The starting design is a helical minibinder of 94 residues, modelled against ribose 5-phosphate isomerase B. Its third and fourth helices make most of the contact, lying across a target helix and the loops beside it.

Target sequence: MKIAIGADHGAFDRKAEVIEHLRSAGHEVKDFGTYTPDSCDYPAIGRSVAEAVASGEYDRGIVMCTTGIGISIVANKVRGIRCALCSDVTSARLTRMHNDANMLSMGAGIIGPNLTMDIVDTFLNTEFSNEEKHVRRISQLKEMEDKA

Starting design: SEELEEAEEELEELEELQGMELGEEEMRAMENRAFDLLIELMEAQGVDPEDIAHMKRLKARPPPKNKSLRKLLMESVLSSIENILKFQAEREAQ

Computed backbone of the complex, before any changes:
């Protein structure tokens, strides 16, 4: 897969660990960095990754900060993004199967490195189920974005 | 400015060293210089003290045993330095 990744300074080292893990598995990974001082709205990393995924240039986005919460909120402001904050592998699997999430958020201060890699692997390797009820609910999210 | 030019020269030298096969002592010295430059630039930019403290803790930790990860961390440090210097250069040109 072609993966966009970004993190704030609180997840600086965890991002490097995730990049190395993904590249070892044969993924193409673009690091959007941890600091972008040319943004007018700080922090801009989550937005840059989300826009790259929303454009279709990247298959998935991964964002991290200390809790993962703030950067997930930022990503979800971008039209077409469904960013899931995951702290366990079950959430990562189900958000892929049910919500067709195209971005993953994690808290480097909440979960350790082993669980981080398990969540990443689960998120990237789980297919959307395509069940009618989930397709319908995703269509409703798209309608909300269109009315905004 | 003279400070901007000095930082750009230091970054350039560090990037050259990163591309070389270095012994452990030389690699540690290059890595410490890179962390010191990044921390100095973060302080000058008024970056959140908690982020600066986190970077100082990363500098103090033993380097990763995994050679690929060690290289990736230094690439991230050097890229962060480059981003800050490009931003400063653009502001000085205005």
């Amino acid at each position: 897969m072609k993966i966009a990744i970004g993190a704030d300074h609180g997840a600086f080292d965890r991002k490097a660990e995730v990049i190395e893990h993904l590249r070892s598995a044969g993924h193409e990974v673009k690091d959007f960095g941890t600091y972008t001082p040319d943004s007018c709205d700080y922090p801009a990393i989550g937005r840059s990754v989300a826009e790259a995924v929303a454009s279709g240039e990247y298959d998935r986005g991964i964002v991290m900060c200390t809790t993962g919460i703030g950067i997930s909120i930022v990503a979800n402001k971008v039209r077409g993004i469904r960013c899931a904050l995951c702290s366990d592998v079950t959430s990562a699997r189900l958000t892929r199967m049910h919500n067709d999430a195209n971005m993953l958020s994690m808290g480097a201060g909440i979960i350790g490195p082993n669980l981080t890699m398990d969540i990443v692997d689960t998120f990237l390797n789980t297919e959307f189920s395509n069940e009618e009820k989930h397709v319908r609910r995703i269509s409703q999210l798209k309608e909300m974005e269109d009315k905004a | 400015s003279e400070e901007l030019e000095e930082a750009e020269e230091e970054l350039e030298e560090l990037e050259e060293l990163q591309g070389m096969e270095l012994g452990e002592e030389e690699m540690r010295a290059m890595e410490n210089r890179a962390f010191d430059l990044l921390i100095e630039l973060m302080e000058a930019q008024g970056v959140d003290p908690e982020d600066i403290a986190h970077m100082k803790r990363l500098k103090a930790r033993p380097p990763p045993k995994n050679k690929s990860l060690r290289k990736l961390l230094m690439e991230s440090v050097l890229s962060s330095i480059e981003n800050i210097l490009k931003f400063q250069a653009e502001r000085e040109a205005q």

All structures here are computed, and every statement about binding is a prediction drawn from a modelled interface, not a measurement.

Binder residues M55, L58, L73, S76 and V77 gather around target F12, while binder H54 and R61 make a hydrogen bond and a salt bridge to target D13. On one side, binder L69 and L72 rest on the target helix. On the other, binder V47, S80, I84 and F87 meet the target loop running from T34 to D38. Substitutions are always in the binder, and each step is compared with the baseline, the best design up to that point.

Step 1. Given H54E/L69K/F87Y, the variant is expected to fall far short of the baseline in binding. Binder H54 donates or accepts a hydrogen bond with target D13, so a glutamate there probably sets like charges together. L69K puts a charge where leucine covers target A16 and E17, and F87Y adds a hydroxyl near target P37 and D38. The variant cannot be placed reliably on the target, so any explanation rests on the old contacts.

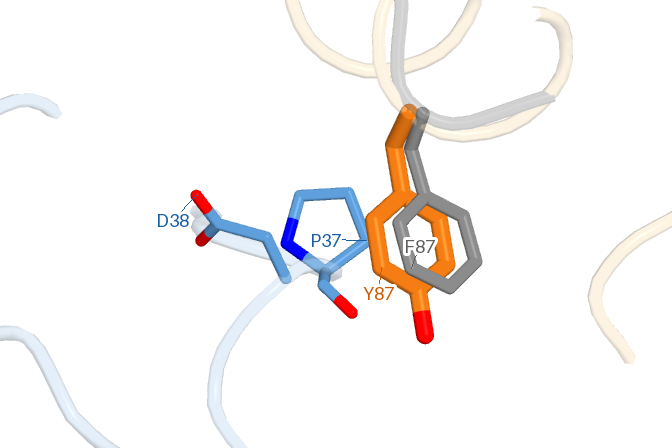
F87Y overlaid on the starting pose beside target P37 and D38, with the old side chain gray, the new one orange and target residues blue. These views use one predicted model apiece and draw its polar contacts as dashes; the text follows the consensus of the predictions, so the two can differ.

Step 2. The V47E/M55Q/S76F binder is predicted to bind much more weakly than the baseline. It gives up nonpolar side chains against target Y35 and F12, and replaces the small binder S76, also beside target F12, with a bulky ring. Both lost hydrophobic contact and crowding are plausible, but there is no dependable model of the complex to tell them apart.

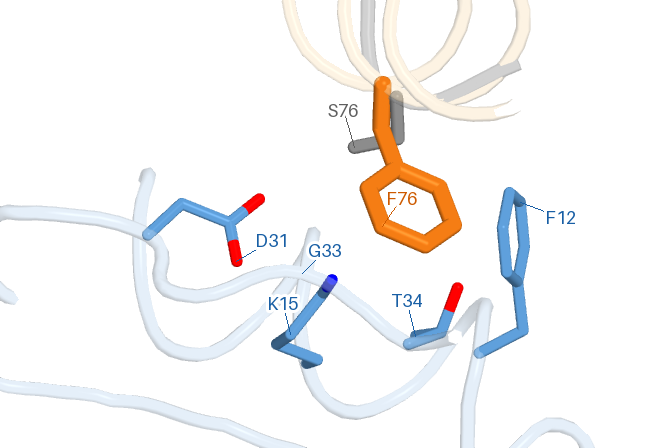
S76F on the starting pose, among target F12, K15, D31, G33 and T34.

Step 3. For D51S/H54S/S80Y/I84F, the predicted change in binding is a large decrease. The serines shorten side chains that reach target H9, G10 and D13. The rings replace binder S80, hydrogen-bonded to target T34, and binder I84, which lies against target Y35. The binder's position becomes uncertain, perhaps because one patch is hollowed out while the next is overfilled.

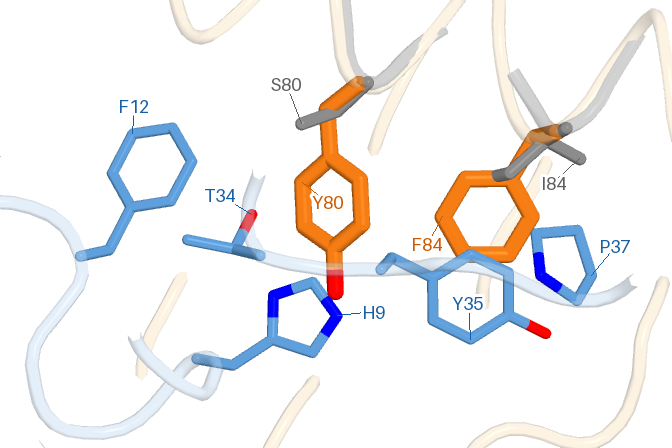
S80Y and I84F on the starting pose, with target H9, F12, T34, Y35 and P37.

Step 4. Carrying M42Y/L69F/L73F, the modelled complex appears less stable than the baseline. The original side chains touch target H9, the A16 and E17 pair, and F12, respectively. All three become aromatic, and the stiffer, wider rings may not fit together. No clear binding arrangement emerges, and the loss cannot be assigned to any one of them.

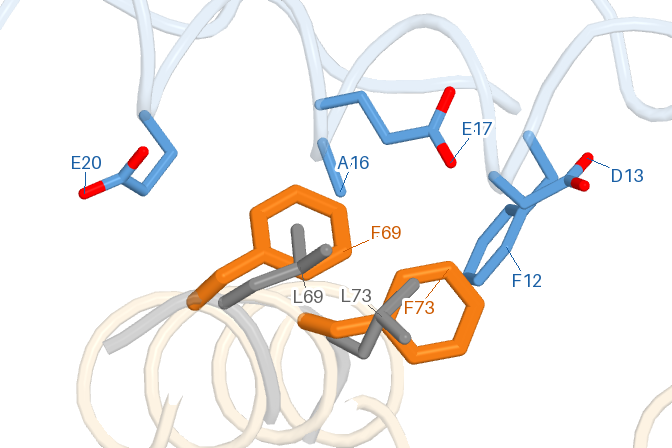
L73F and L69F on the starting pose, facing target F12, D13, A16, E17 and E20.

Step 5. With V47M/S68I/L69R/S76D, expected binding drops far below the baseline. Arginine at binder position 69 might seem suited to target E17 and E20, but it displaces a leucine that covers target A16. S76D brings a charge against target F12, where shedding water would probably be costly. Binder V47 touches target Y35 and binder S68 only grazes target E20; without a trustworthy pose, the roles of their replacements are unknown.

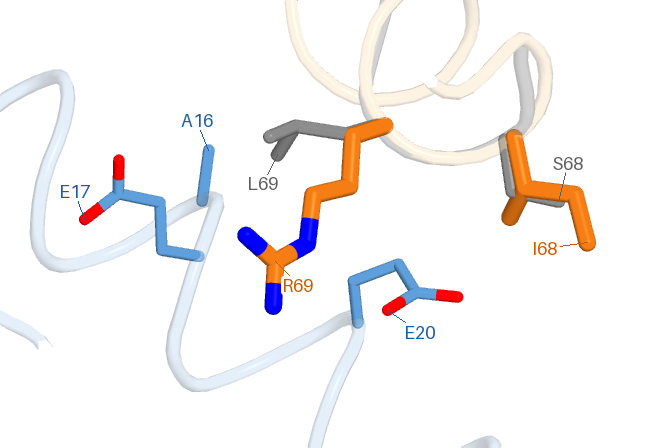
L69R and S68I on the starting pose, next to target A16, E17 and E20.

Step 6. Evaluated alone, D51Q gives a binder predicted to bind far more weakly than the baseline. Binder D51 sits against target H9, and glutamine is both longer and uncharged. Either difference could disturb that corner in this setting, although the variant settles into no convincing pose that would show how.

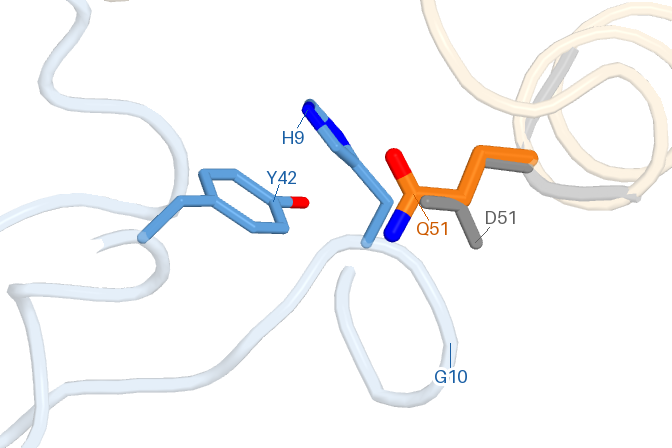
D51Q on the starting pose, near target H9, G10 and Y42.

Step 7. The computed effect of Q45M/V47I/S76K/S80V is a steep fall in binding. S80V removes the hydroxyl that bonds to target T34, and S76K puts a long, charged side chain beside target F12. These look more disruptive than the two substitutions near target Y35, but none is isolated and the modelled placement is unreliable.

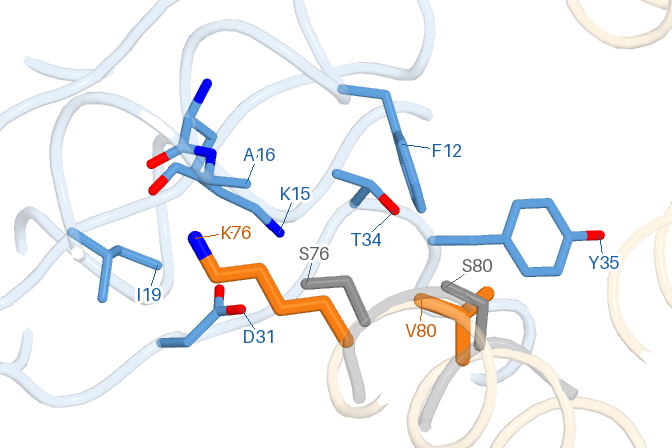
S76K and S80V on the starting pose, with target residues including F12, K15, T34 and Y35.

Step 8. With Q45M/L58K/F87L, the predicted complex looks much less stable than the baseline. Binder L58 lies against target F12 and D13. Lysine could in principle pair with the aspartate, but is probably a poorer neighbor for the ring. F87L also removes an aromatic face from target P37, while binder Q45 has little contact to lose. The variant has no well-defined pose to confirm this reading.

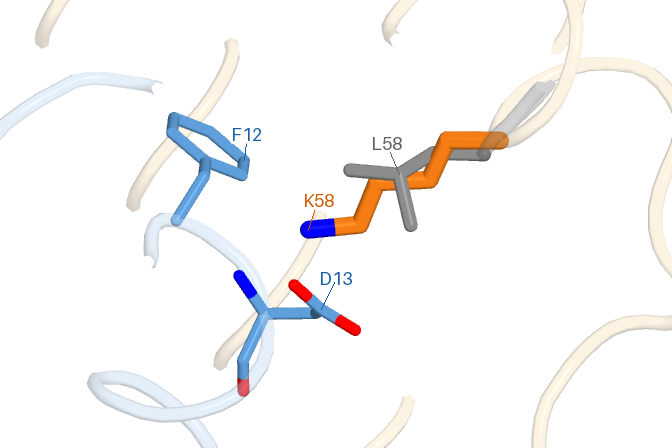
L58K on the starting pose, beside target F12 and D13.

Step 9. Given V47M/L73I/S79V, the variant is expected to surpass the baseline in binding by a wide margin. Binder M47 reaches target T36 and P37, where valine touched Y35. Binder I73 keeps the contact with target F12, and binder V79 covers target F32 and G33, where serine made no lasting contact. Nearby, binder D51 moves from target H9 to Y35, binder H54 trades target G10 for H9 and F12, and binder M42 leaves target H9. Broader nonpolar coverage of the loop is a likely contributor, though the credit belongs to the set. All three substitutions enter the baseline.

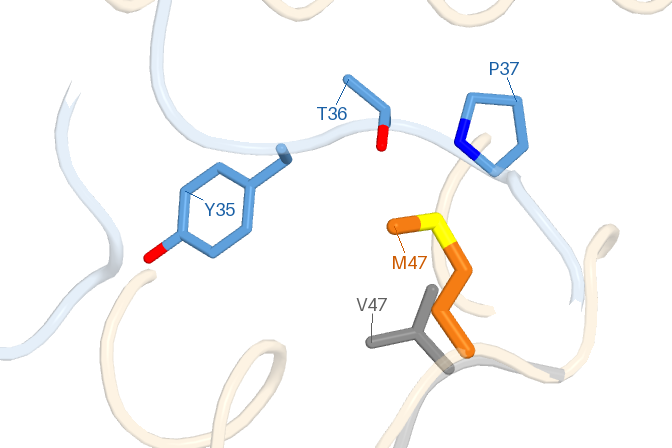
V47M with target Y35, T36 and P37, the old binder laid onto the new pose.

Step 10. The M55A binder is predicted to bind more strongly than the baseline. By now binder M55 rests against target Y35, and alanine preserves that contact with much less bulk. Binder H54 also gains a hydrogen bond to the backbone of target H9, suggesting that the smaller side chain lets the third helix seat better. M55A is carried forward.

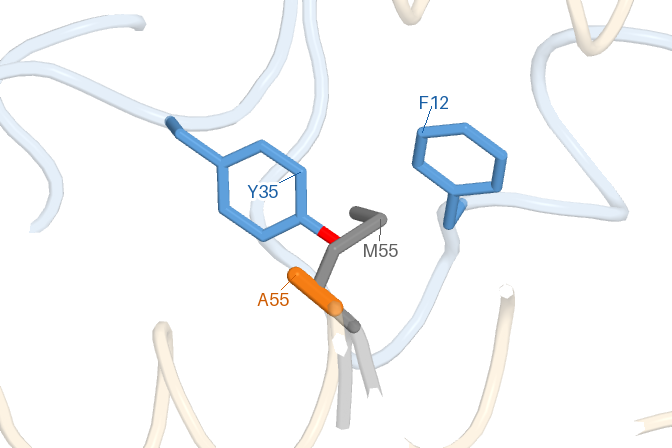
M55A beside target F12 and Y35.

Step 11. For E75L/V79N/S80T, the prediction is a large decrease in binding. E75L removes a salt bridge to target R23, and V79N makes the contact with target F32 polar. S80T keeps a hydroxyl but adds a methyl group where serine fits against target Y35 and bonds to the backbone of target T34. Each could contribute, and the variant cannot be positioned with confidence.

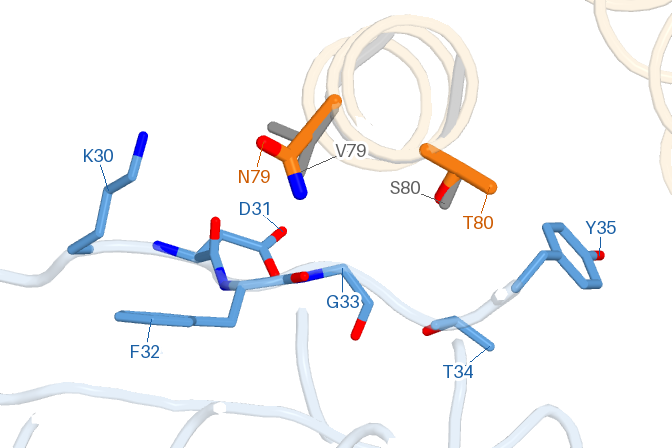
S80T and V79N on the earlier design's pose, along target K30 through Y35.

Step 12. Carrying D51Q on the updated baseline, the modelled complex appears far less stable. Binder D51 now hydrogen-bonds to target H9 and touches target Y35. As in step 6, the lone substitution leaves no credible pose, which suggests that glutamine cannot simply stand in for aspartate among these neighbors.

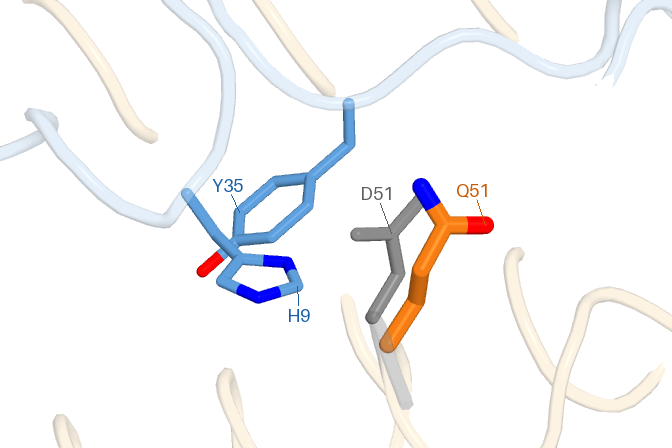
D51Q on the earlier design's pose, with target H9 and Y35.

Step 13. Given L38F, binding is expected to fall far short of the baseline. Both side chains touch target Y35, and binder S76 even gains a hydrogen bond to target T34. However, binder H54 loses its bond to the backbone of target H9, binder A55 leaves target Y35, and binder L72 leaves target A16. The larger ring seems to shift the binder, with costs well beyond its own position.

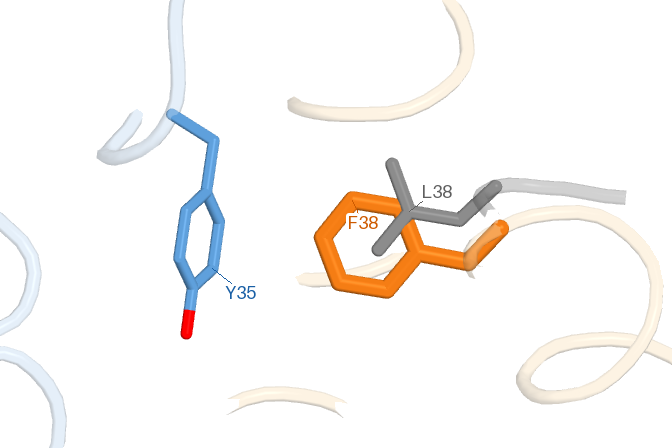
L38F against target Y35.

Step 14. The E50D/D51N/L72K/E75N binder is predicted to bind much more weakly than the baseline. L72K puts a charge on the largely nonpolar patch at target A16, I19 and the stem of E20, and E75N gives up the salt bridge to target R23. D51N alters a hydrogen-bond partner of target H9, which binder E50 only brushes. Loss of grip on the target helix is a reasonable guess, though the new pose is too uncertain to check.

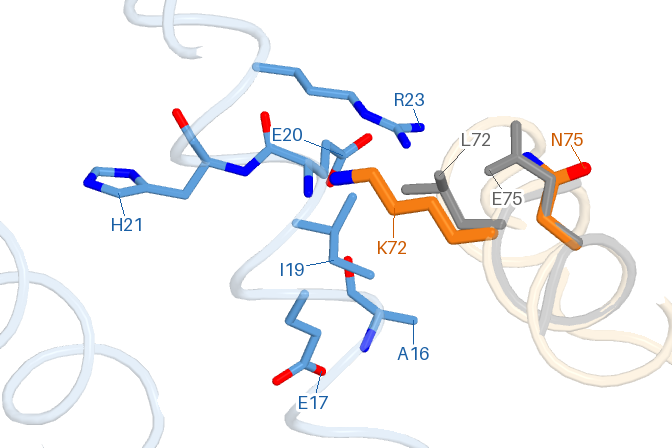
L72K and E75N on the earlier design's pose, facing target residues including A16, I19, E20 and R23.

Step 15. The computed change for E50N/H54N/I84M is a decrease in binding. Binder N54 still touches and hydrogen-bonds to target H9, but lacks the histidine's contact with target F12 and its bond to target Y35. Binder N50 makes no consistent contact. Binder M84 reaches target T36 and P37, and binder N83 gains contacts on that loop, yet binder M47 loses target Y35, T36 and P37. The methionines may compete for one surface, leaving little gain to offset the lost histidine.

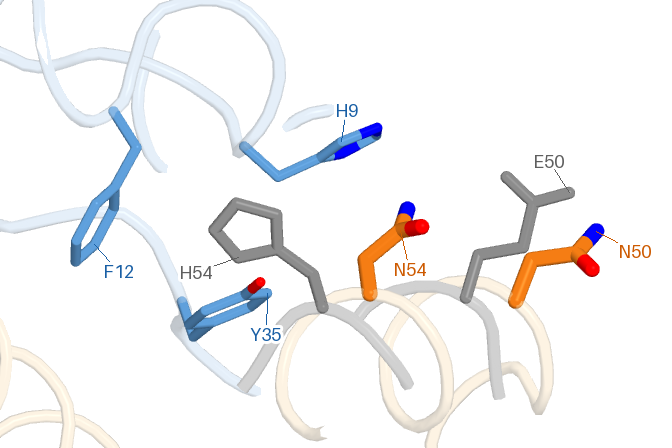
H54N and E50N with target H9, F12 and Y35.

Step 16. Carrying M42A/D51Q/A55G/I73Y, the modelled complex appears more stable than the baseline. Binder Y73 extends from target F12 to D13 and A16. Binder A42 and G55 largely withdraw from target Y35, while binder Q51 lies against it and bonds to the backbone of target T36 instead of to target H9. Binder H54 adds packing against target Y35, binder V77 meets target F12, and binder S76 switches a hydrogen bond from target D31 to T34. The smaller neighbors may make room for a glutamine that was twice unfavorable alone, but no variant separates these effects. All four substitutions are kept.

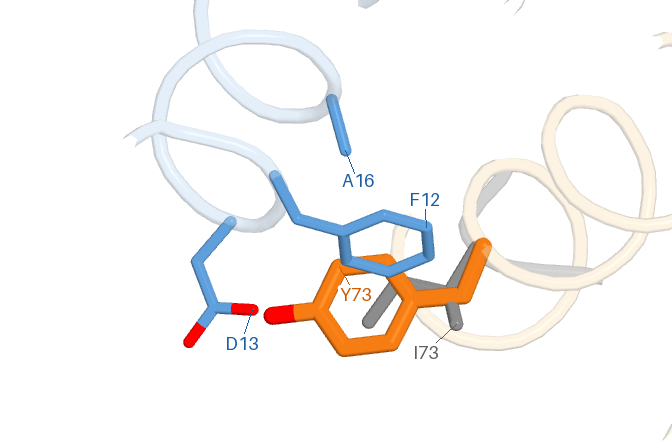
I73Y beside target F12, D13 and A16.

The best design overall comes from step 16. It differs from the start by M42A/V47M/D51Q/M55G/L73Y/S79V, is predicted to bind far more strongly, and has a confidently modelled interface.

Final design: SEELEEAEEELEELEELQGMELGEEEMRAMENRAFDLLIELAEAQGMDPEQIAHGKRLKARPPPKNKSLRKLYMESVLVSIENILKFQAEREAQ

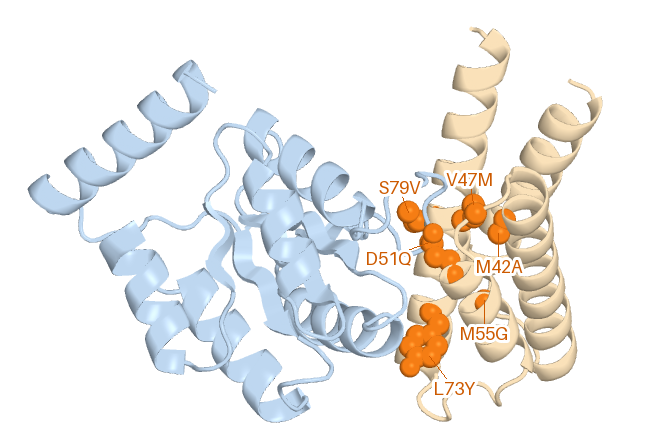
The whole final complex, with the target pale blue, the binder pale orange and side chains that differ from the start as orange spheres.

The predictions favor a binder that fits closely around two target rings, F12 and Y35. Target F12 is enclosed by uncharged side chains at binder L58, Y73, S76 and V77. Target Y35 is met by binder L38, M47, Q51 and S80, and a histidine at binder position 54 links both rings to target H9. A small residue is preferred at binder position 55. Along the target loop, the favored arrangement combines nonpolar coverage from binder M47, V79 and F87 with hydrogen bonds from the serines at 76 and 80. On the target helix, it keeps leucines at binder positions 69 and 72, flanked by salt bridges from binder R61 to target D13 and from binder E75 to target R23.

The clearest things to avoid, according to the predictions, are phenylalanine at binder position 38 and glutamine at 51 without its accompanying substitutions. Charges at binder positions 58, 69, 72 and 76, larger side chains at 76 and 80, and replacement of binder H54 also look unfavorable, although that evidence comes only from substitutions made in groups.